# Fitting an antibody to the strand and helices of a response regulator

A site that mixes charged side chains, nonpolar surface and an accessible strand backbone asks for several kinds of chemistry at once. Its partner must cover hydrocarbon while replacing the hydrogen bonds that polar groups lose along with their water. Here the target is a DNA-binding response regulator from Bacteroidota, possibly a single domain of it, and the binder is an antibody Fv.

Target sequence: MIYCRIIIAESSDIMLNGIIELLQSKPHIEIKGKALRYNHLCALVETTPHDLVILGPMITERFSHQLMGYLVNRFPDIKIVQINLDDDEGIIFKKIQRVALSQVV

Starting design: VH: QVQLVQSGAEVKKPGSSVKVSCKASGGTLSNSIVSWVRQAPGQGLEWMGGIVPIRGTANYAQKFQGRVTITADESTSTAYMELSSLRSEDTAVYYCARQEFSFWGQSSTVWGKGTTVTVSS VL: QSVLTQPPSVSAAPGQKVTISCSGSSSNIGRNDVSWYQQLPGTAPKLLIYDDDKRPSGIPDRFSGSKSGTSATLGITGLQTGDEADYYCGTLLFSPRIPLVFGGGTKLTVL

Computed backbone of the complex, before any changes:
């Protein structure tokens, strides 16, 4: 897996901590920031170097249309992984790998 | 701990330009947005524009579009605001305000002490 | 007019409590963090409250912030004559230009 700087957003603090623990098990993933709310995610995306944004299941379910509209309009080349409630660890890392490699020629 | 040091007061004639600097002492401009805000005598705070230094992108209030240029030099941790075609109504104190964002995306704001610009003939 | 609406002035006696309101909309206060700034006469603004209700180091706990829906409130208890200042609410919007938006300011007089 390529070295990957990640910003993660999830409105459930418990869910956010669980996803972070999963990601921290991998040596090539660096978490650059985390957000419980929409506007904090926007601030991090604007100001923090990153390769990928991870949207947790509770933030995706609640805010994804508004958040996606902002992110895509402002950052047309942004790479986003959306985690669903029923995704297991294997599915999550496949999603990350697929999106992180999308610019490799 | 991070302080913003602004350039000194300026007296300018109508039609000229002014360039004000804002240096971040004790830190960098990373993880921040730098805004320029002016305050005419007896008036409130007026946002002129801002820059995201790591992206190099500046945005301007419509009122100042075409007259204001905001830049940042990350190597010196300094932001600049240049206002051209000065008029007497541009007489004001010009502040830089740096909004720094935490790991959680929460902002805090540090203000420079201001630069007085007087436009008179 | 300012996008954020504040009363132009408030007053109270020393030792009393005062509140300063800041009314906005779902597109600013409803969606973004509110900050409060104190501007003492002849000085630059100083951060008083950030992230709706948090105090930076060195700000006494008699200053408080709160937000409900599209309105924010700054509270000051144990009012002192040194609290006479202009108070501004503000918020950073993340679309489309990332403006820092201010209220019109409130002059606090301590009588």
């Amino acid at each position: 897996m390529i070295y990957c700087r990640i910003i993660i957003a999830e409105s459930s603090d418990i869910m956010l901590n669980g996803i972070i623990e999963l990601l921290q098990s991998k040596p090539h993933i660096e978490i650059k920031g985390k957000a419980l709310r929409y506007n904090h995610l926007c601030a991090l995306v604007e100001t923090t170097p990153h390769d990928l944004v991870i949207l947790g299941p509770m933030i995706t379910e609640r805010f994804s249309h508004q958040l996606m509209g902002y992110l895509v309009n402002r950052f047309p080349d942004i790479k986003i992984v959306q985690i669903n409630l029923d995704d297991d660890e294997g599915i999550i890392f496949k999603k990350i790998q697929r999106v992180a490699l999308s610019q490799v020629v | 701990q991070v302080q913003l040091v602004q350039s000194g007061a300026e007296v300018k004639k109508p039609g000229s330009s002014v360039k004000v600097s804002c240096k971040a002492s004790g830190g960098t401009l990373s993880n921040s947005i730098v805004s320029w805000v002016r305050q005419a005598p007896g008036q409130g705070l007026e946002w002129m524009g801002g820059i995201v230094p790591i992206r190099g992108t500046a945005n301007y209030a419509q009122k100042f579009q075409g007259r204001v240029t905001i830049t940042a030099d990350e190597s010196t941790s300094t932001a600049y605001m240049e206002l051209s075609s000065l008029r007497s109504e541009d007489t004001a104190v010009y502040y830089c305000a740096r909004q720094e964002f935490s790991f959680w995306g929460q902002s805090s704001t540090v203000w420079g002490k201001g630069t007085t610009v007087t436009v008179s003939s | 007019q300012s996008v954020l609406t504040q009363p132009p002035s408030v007053s109270a006696a020393p030792g009393q409590k005062v509140t300063i309101s800041c009314s906005g909309s779902s597109s600013n206060i409803g969606r973004n963090d509110v900050s409060w700034y104190q501007q003492l006469p002849g000085t630059a603004p100083k951060l008083l409250i950030y992230d709706d209700d948090k105090r930076p180091s060195g700000i006494p706990d008699r200053f408080s912030g709160s937000k409900s829906g599209t309105s924010a409130t700054l509270g000051i208890t144990g009012l002192q004559t040194g609290d006479e200042a202009d108070y501004y609410c503000g918020t950073l919007l993340f679309s489309p230009r990332i403006p820092l938006v201010f209220g019109g300011g409130t002059k606090l007089t301590v009588l």

All structures and changes in binding are computed, not measured. Binder residues carry the label VH or VL, unlabelled residues belong to the target, and numbering runs sequentially along each chain.

Initially, VH Phe103 and VH Trp104 lie against the strand around Lys34, VH Phe101 and VL Phe94 meet the helix bearing Ala43, and VL aspartates pair with Arg37. Each candidate is made from and compared with the baseline, the best design so far. Its mutations carry forward only if it becomes the new baseline.

## VH Phe103→Tyr and VH Gly105→Asp

With VH Phe103→Tyr and VH Gly105→Asp, the binder is predicted to hold the target far less firmly. VH Phe103 covers Ile31 through Lys34 and shares a backbone hydrogen bond with Lys34, while VH Gly105 grazes Lys34, His40, Ala43 and Leu44. The candidate has no reliable pose, but burying a new hydroxyl or carboxylate could be costly.

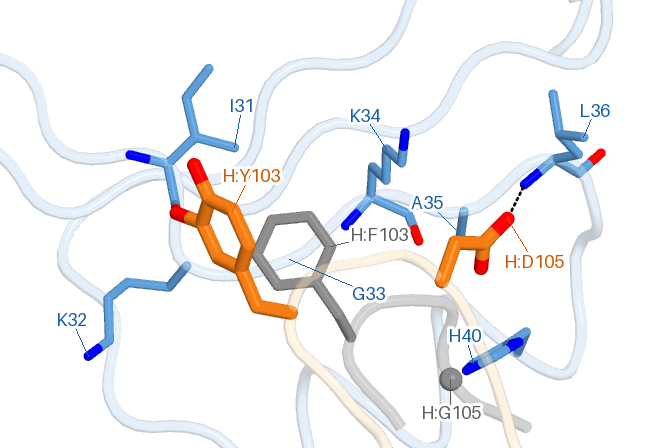
VH Phe103→Tyr and VH Gly105→Asp beside Ile31 through Leu36 and His40, with old side chains gray, new ones orange and target residues blue. The close-ups each come from a single predicted structure, whose polar contacts are dashed; the description keeps to bonds found in a majority of the models.

## VH Gly105→Asp and VL Arg31→Lys

As for VH Gly105→Asp with VL Arg31→Lys, predicted binding ends up far worse. VL Arg31 rests on Tyr38, and lysine preserves its charge, yet the complex cannot be modelled confidently. Suspicion falls on the recurring aspartate, although it is not tested alone.

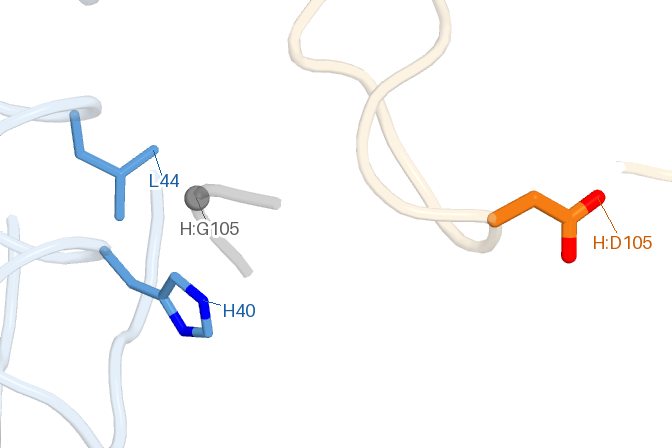
VH Gly105→Asp overlaid on the baseline pose, near His40 and Leu44.

## VH Val52→Ala, VH Arg55→Pro and VL Asn32→Asp

Under these mutations, computed affinity drops sharply and the pose becomes uncertain. VH Arg55 lies against Glu46 and Phe75 and hydrogen-bonds to the backbone of Val45 and Glu46, a donor role proline cannot fill. Disturbing the light contacts of VH Val52 and VL Asn32 may also contribute.

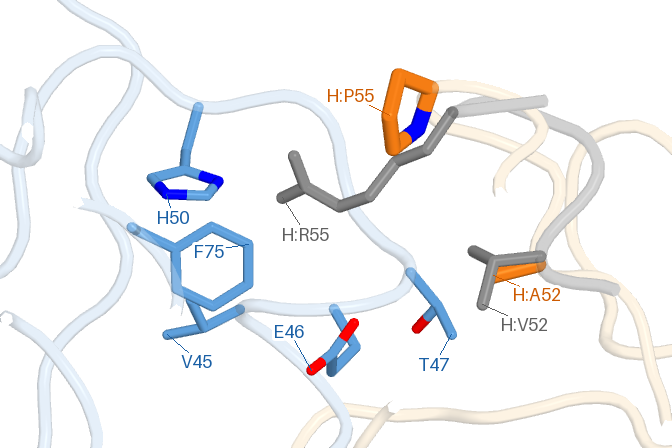
VH Arg55→Pro and VH Val52→Ala overlaid on the baseline pose, near Val45, Glu46, Thr47 and Phe75.

## VH Val52→Asn and VL Ile98→Asn

With asparagine replacing VH Val52 and VL Ile98, the expected hold is much weaker, and no dependable pose emerges. The valine skims Glu46 and Thr47, and the isoleucine leans on Glu46. Even glutamate has a hydrocarbon stem, which may suit these nonpolar neighbours better than amides.

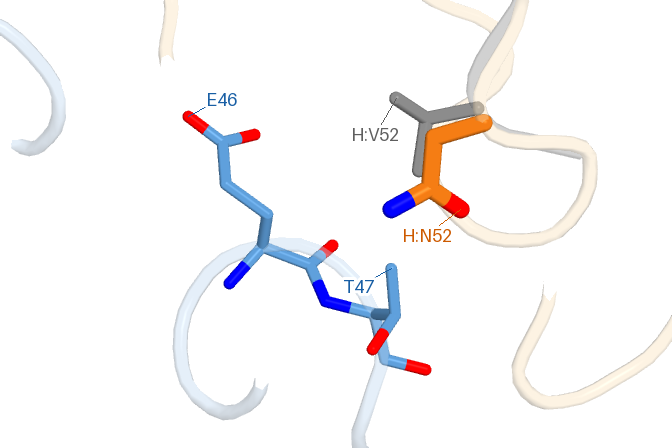
VH Val52→Asn overlaid on the baseline pose, beside Glu46 and Thr47.

## VH Asn31→Gly, VH Phe103→Ile and VL Phe94→Tyr

As for this combination, the binder is predicted to bind far worse. VH Ile103 keeps the backbone bond to Lys34 but gives up Ile31, and VH Gly31 loses faint contacts with Thr48 and Pro49. VL Tyr94 retains Cys42 and Tyr70 while exchanging Ala43 and Glu46 for Tyr38. Its hydroxyl may displace the ring, though the effects cannot be separated.

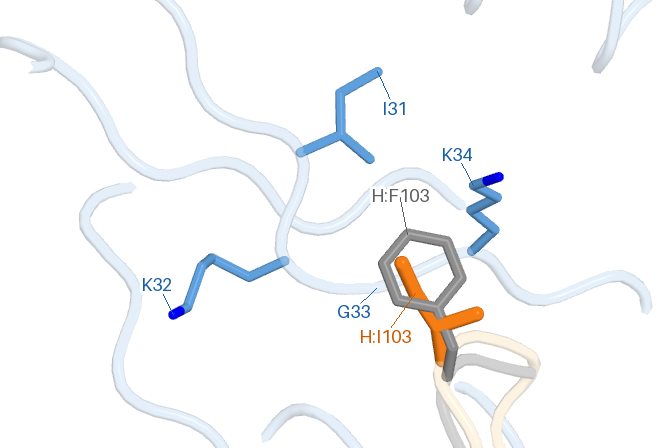
VH Phe103→Ile beside Ile31, Lys32, Gly33 and Lys34.

## VH Phe103→Ile, VL Arg31→Tyr and VL Leu93→Val

Under these mutations, predicted affinity moves upward, and all three enter the baseline. VL Tyr31 meets Phe63 and Gln66, whereas the arginine meets Tyr38; an aromatic ring plausibly suits the neighbourhood of Phe63. VH Ile103 lies against Lys32 and preserves the bond to Lys34, so isoleucine alone is unlikely to explain the preceding loss. VL position 93 makes no lasting contact in either form. Credit belongs to the set.

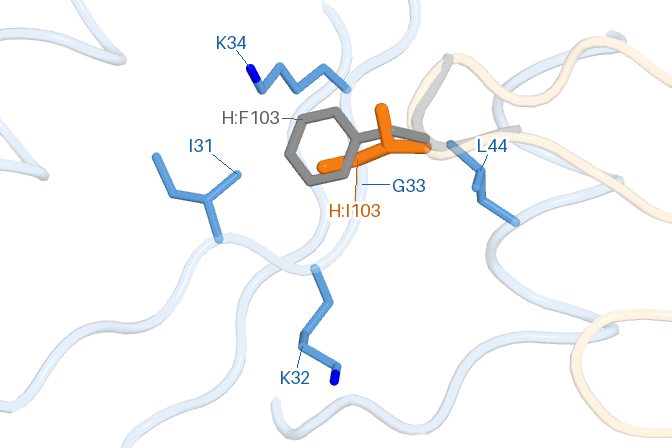
VH Phe103→Ile with Ile31 through Lys34 and Leu44.

## VH Asn59→Phe, VH Ser102→Arg and VL Asp33→Gln

With these changes, the modelled binder holds the target less firmly. VL Gln33 still hydrogen-bonds to Asn39 and His40 but lacks the aspartate's salt bridge to Arg37. VH Arg102 gains a backbone hydrogen bond with His40, VL Asp51 loses its bond to that residue, and VH Phe59 finds no steady partner. The new contacts apparently fail to repay the lost charge pairing and reduced packing at Thr47 and Pro49.

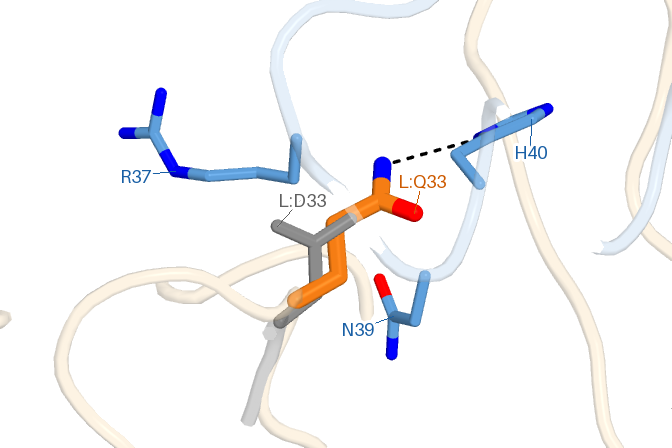
VL Asp33→Gln near Arg37, Asn39 and His40, with the baseline binder overlaid on the candidate's pose.

## VH Trp104→Asp, VL Phe94→Arg and VL Ile98→Asn

As for these polar replacements, computed binding ends up far worse, with no trustworthy placement. In the baseline, VH Trp104 covers Leu16, Lys34 and Leu36; VL Phe94 covers Asn39, Cys42, Ala43 and Tyr70; and VL Ile98 meets Glu46. Removing so much hydrophobic surface probably undermines both the strand and helix contacts.

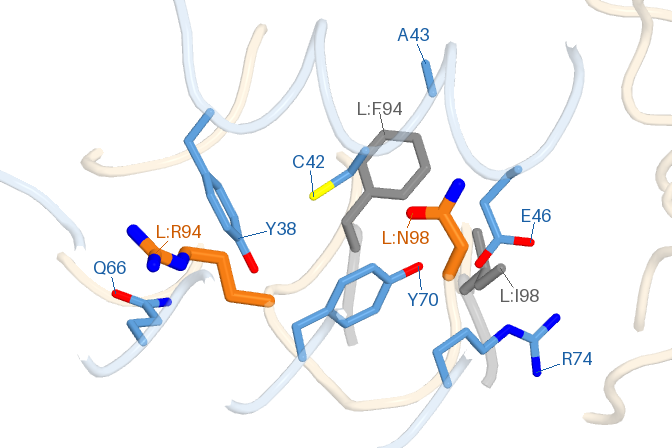
VL Phe94→Arg and VL Ile98→Asn overlaid on the baseline pose, near Cys42, Ala43, Glu46 and Tyr70.

## VH Phe101→Leu and VH Gly105→Arg

Under VH Phe101→Leu and VH Gly105→Arg, expected affinity falls steeply. Leucine offers less surface than the ring lying on Ala43 and Thr47, and arginine adds bulk and charge where glycine already approaches the target. Crowding is plausible, but the geometry is too uncertain to confirm it.

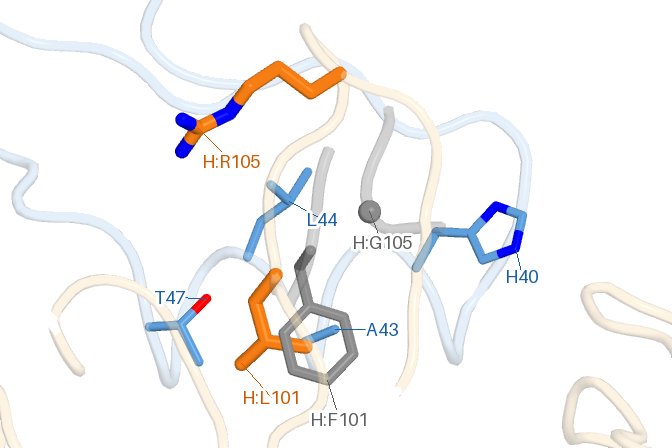
VH Phe101→Leu and VH Gly105→Arg overlaid on the baseline pose, near His40, Ala43, Leu44 and Thr47.

## VH Gly105→Leu, VL Tyr31→His and VL Ser95→Gly

With these mutations, the predicted grip is far looser. VL His31 keeps Gln66 but loses Phe63, and VL Gly95 only brushes Tyr70 and Arg74. VH Leu105, despite its size, makes no persistent contact. Acidic, basic and nonpolar replacements have now all accompanied large losses, suggesting that glycine's smallness or backbone freedom matters here.

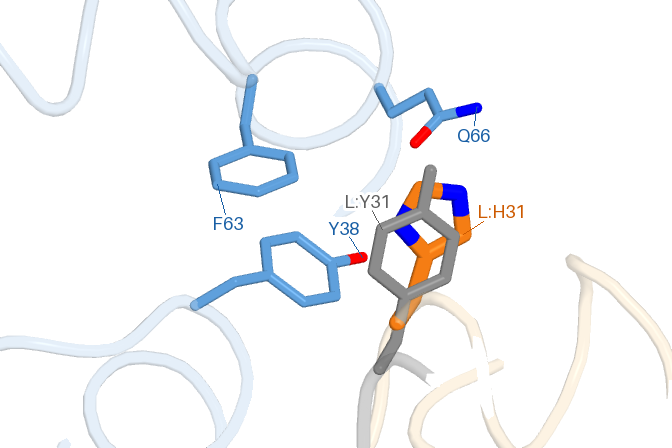
VL Tyr31→His beside Tyr38, Phe63 and Gln66.

## VH Arg55→Glu and VL Ser95→Gly

As for VH Arg55→Glu with VL Ser95→Gly, the binder is expected to bind much worse, and its placement is unresolved. The arginine rests against Glu46 and Phe75, whereas the serine scarcely reaches Tyr70. Repulsion between the new glutamate and Glu46 is a reasonable inference.

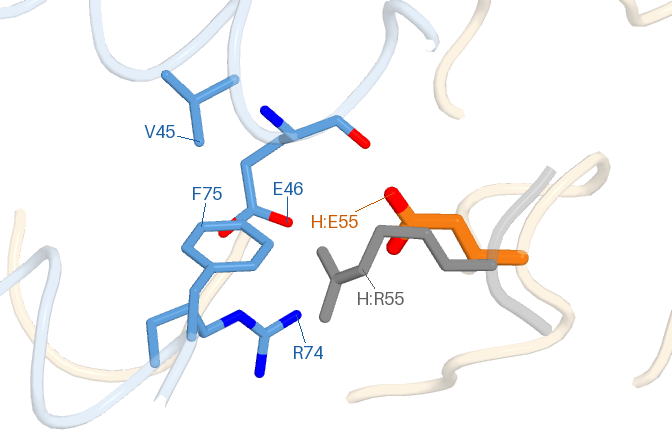
VH Arg55→Glu overlaid on the baseline pose, near Val45, Glu46, Arg74 and Phe75.

## VH Val52→Leu and VL Asn32→Arg

Under VH Val52→Leu and VL Asn32→Arg, modelled affinity moves far downward, and no convincing complex results. The valine only grazes Glu46 and Thr47, and the asparagine Asn39, so lost contacts explain little. Either larger side chain may lack room or alter its loop.

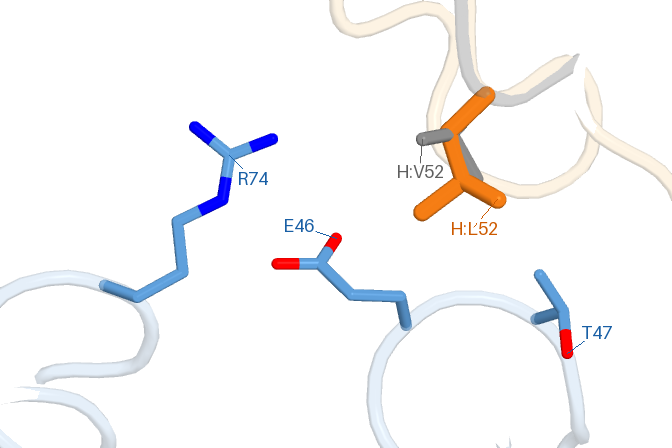
VH Val52→Leu overlaid on the baseline pose, near Glu46, Thr47 and Arg74.

## VH Gln99→Asp and VL Pro96→Gly

With VH Gln99→Asp and VL Pro96→Gly, the binder is predicted to hold the target more firmly, and both join the baseline. VH position 99 has no steady target contact before or after, and VL position 96 merely trades a glancing touch on Arg74 for one on Tyr70. The contacts do not explain the gain; altered loop shape or flexibility might.

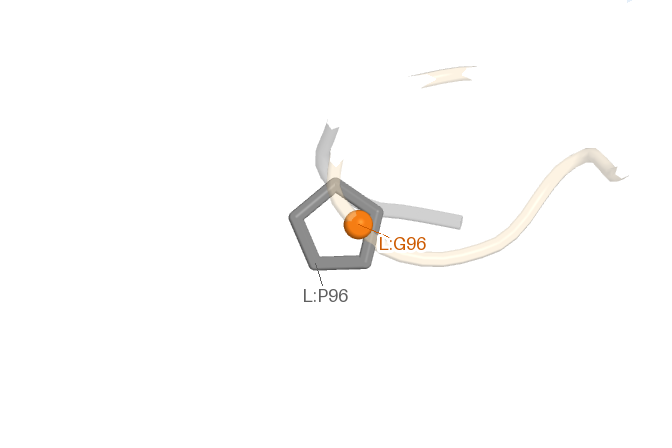
VL Pro96→Gly, with no target residue near enough to be drawn.

## VH Glu100→Tyr, VH Ile103→Pro and VL Tyr31→Ile

As for this set, predicted binding ends up about as good as before, and the baseline stands. VH Pro103 keeps the backbone bond to Lys34 without the strand packing, VL Ile31 meets Tyr38 and Gln66 instead of Phe63, and VH Tyr100 stays unengaged. Some packing on Thr47 and Leu16 disappears. A new hydrogen bond from VH Asn31 to Thr48 and a salt bridge from VH Arg55 to Glu46 may compensate.

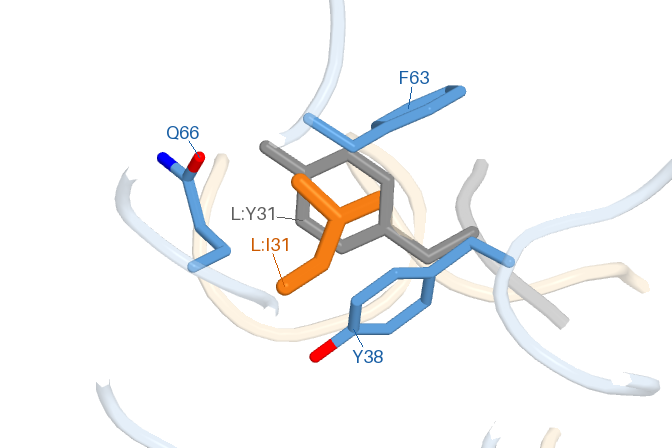
VL Tyr31→Ile beside Tyr38, Phe63 and Gln66.

## VL Gly30→Gln, VL Asn32→Phe and VL Gly96→Glu

Under these VL mutations, computed affinity declines greatly. VL Gln30 and VL Phe32 lose marginal contacts with Arg37, VL Glu96 loses one with Tyr70, and VL Asp33 shifts its packing from His40 to Asn39. Such small changes hardly account for the outcome, though replacing glycines could strain the loops.

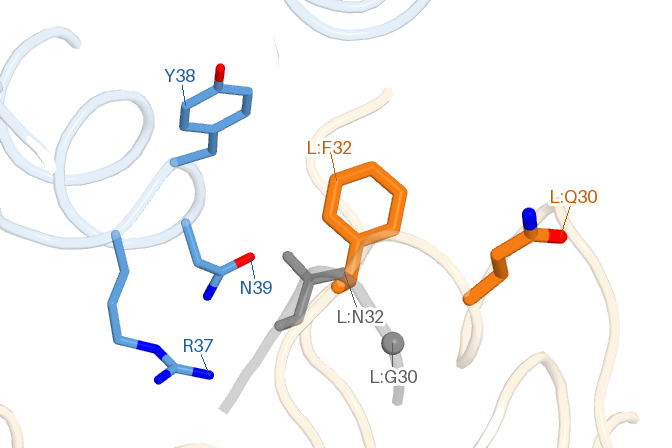
VL Asn32→Phe and VL Gly30→Gln beside Arg37, Tyr38 and Asn39.

## VL Phe94→Ser and VL Gly96→Asp

With VL Phe94→Ser and VL Gly96→Asp, the modelled hold is much less firm and the pose is in doubt. Serine is probably too small and polar to replace the ring against Cys42, Ala43 and Glu46. The aspartate may add a penalty by restricting the same loop.

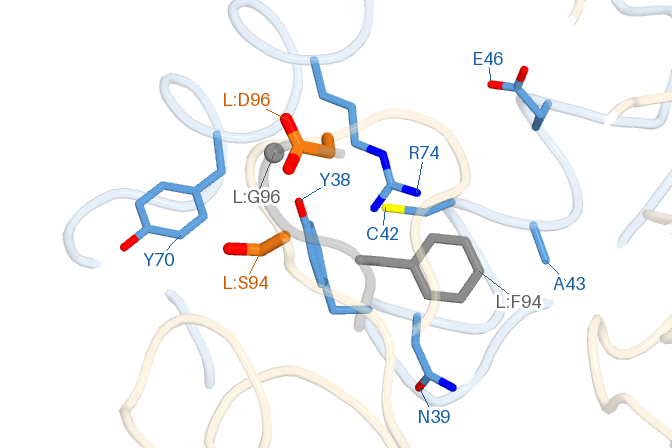
VL Phe94→Ser and VL Gly96→Asp overlaid on the baseline pose, near Cys42, Ala43, Glu46 and Tyr70.

## VH Ile103→Gly, VL Tyr31→Leu and VL Asn32→Glu

As for these mutations, expected binding ends up far worse. VH Gly103 retains the bond to Lys34 but sheds the strand packing, and VL Leu31 meets Tyr70 rather than Phe63. Packing on Leu16, Thr47 and Phe75 also diminishes. New hydrogen bonds, from VL Glu32 to Asn39 and VH Gly105 to His40, seem insufficient compensation. Since the VH Pro103 candidate also sheds strand packing, that loss is unlikely to be the whole cause.

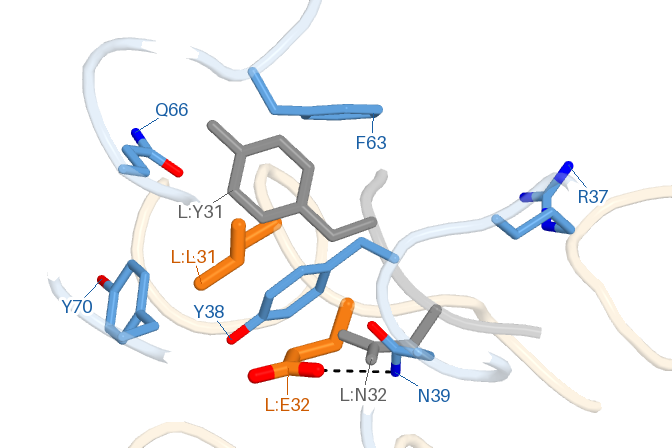
VL Tyr31→Leu and VL Asn32→Glu near Arg37, Asn39, Phe63 and Tyr70.

## VH Thr57→Asn, VH Phe101→Asp and VL Tyr31→Leu

Under this combination, predicted affinity falls a long way, leaving no credible pose. VH Thr57 only brushes Arg74, so the likelier causes are the removal of the VL ring beside Phe63 and the arrival of a carboxylate where VH Phe101 covers Ala43 and Thr47.

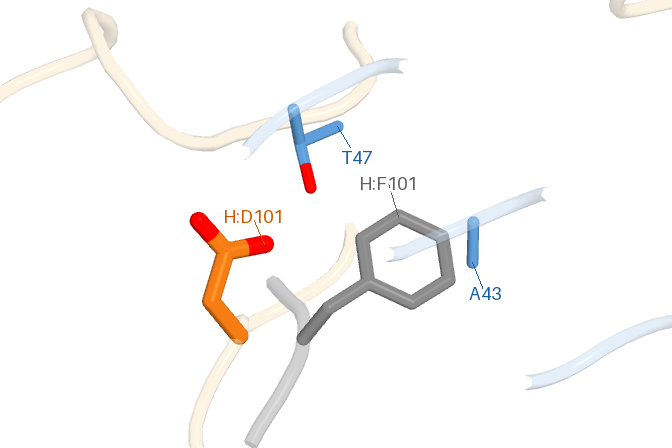
VH Phe101→Asp overlaid on the baseline pose, beside Ala43 and Thr47.

## What this target wants from a binder

The best design carries VH Gln99→Asp, VH Phe103→Ile, VL Arg31→Tyr, VL Leu93→Val and VL Pro96→Gly. It is predicted to bind better than the starting design, and its interface is modelled with confidence.

Final design: VH: QVQLVQSGAEVKKPGSSVKVSCKASGGTLSNSIVSWVRQAPGQGLEWMGGIVPIRGTANYAQKFQGRVTITADESTSTAYMELSSLRSEDTAVYYCARDEFSIWGQSSTVWGKGTTVTVSS VL: QSVLTQPPSVSAAPGQKVTISCSGSSSNIGYNDVSWYQQLPGTAPKLLIYDDDKRPSGIPDRFSGSKSGTSATLGITGLQTGDEADYYCGTLVFSGRIPLVFGGGTKLTVL

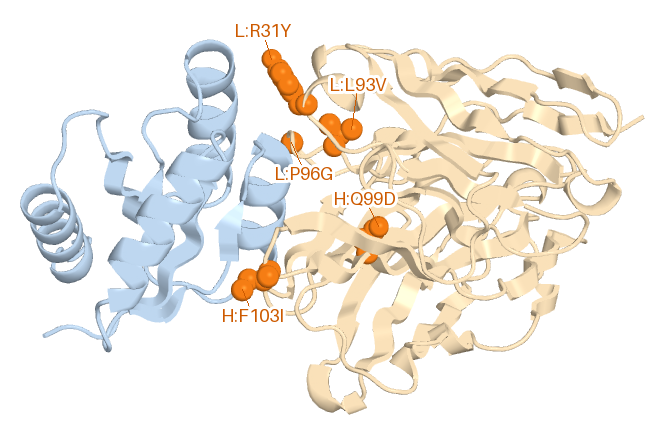
The whole final complex, with the target pale blue, the binder pale orange and side chains that differ from the start as orange spheres.

The predictions favor hydrophobic cover across the site: VH Trp104 on Leu16 and Leu36, VH Phe101 and VL Phe94 around Ala43, VH Ile33 and VH Ile54 on Thr47, and VL Ile98 on Glu46. They also favor VL Asp33 and VL Asp52 opposite Arg37, and VH Arg55 beside Glu46 and Phe75. VH position 103 supplies a backbone bond to Lys34 that survives several side chains, with isoleucine adding strand packing. Tyrosine at VL position 31 reaches Phe63, although a candidate with isoleucine there fares comparably.

The predictions disfavor charged or small polar replacements for the aromatic anchors, reversed charge at VH position 55, and any tested side chain in place of VH Gly105. Every candidate altering VH Val52, VL Asn32 or VL Gly96 also fares far worse, so light contact does not imply freedom to mutate. Because the mutations come in groups, each of these preferences remains an inference.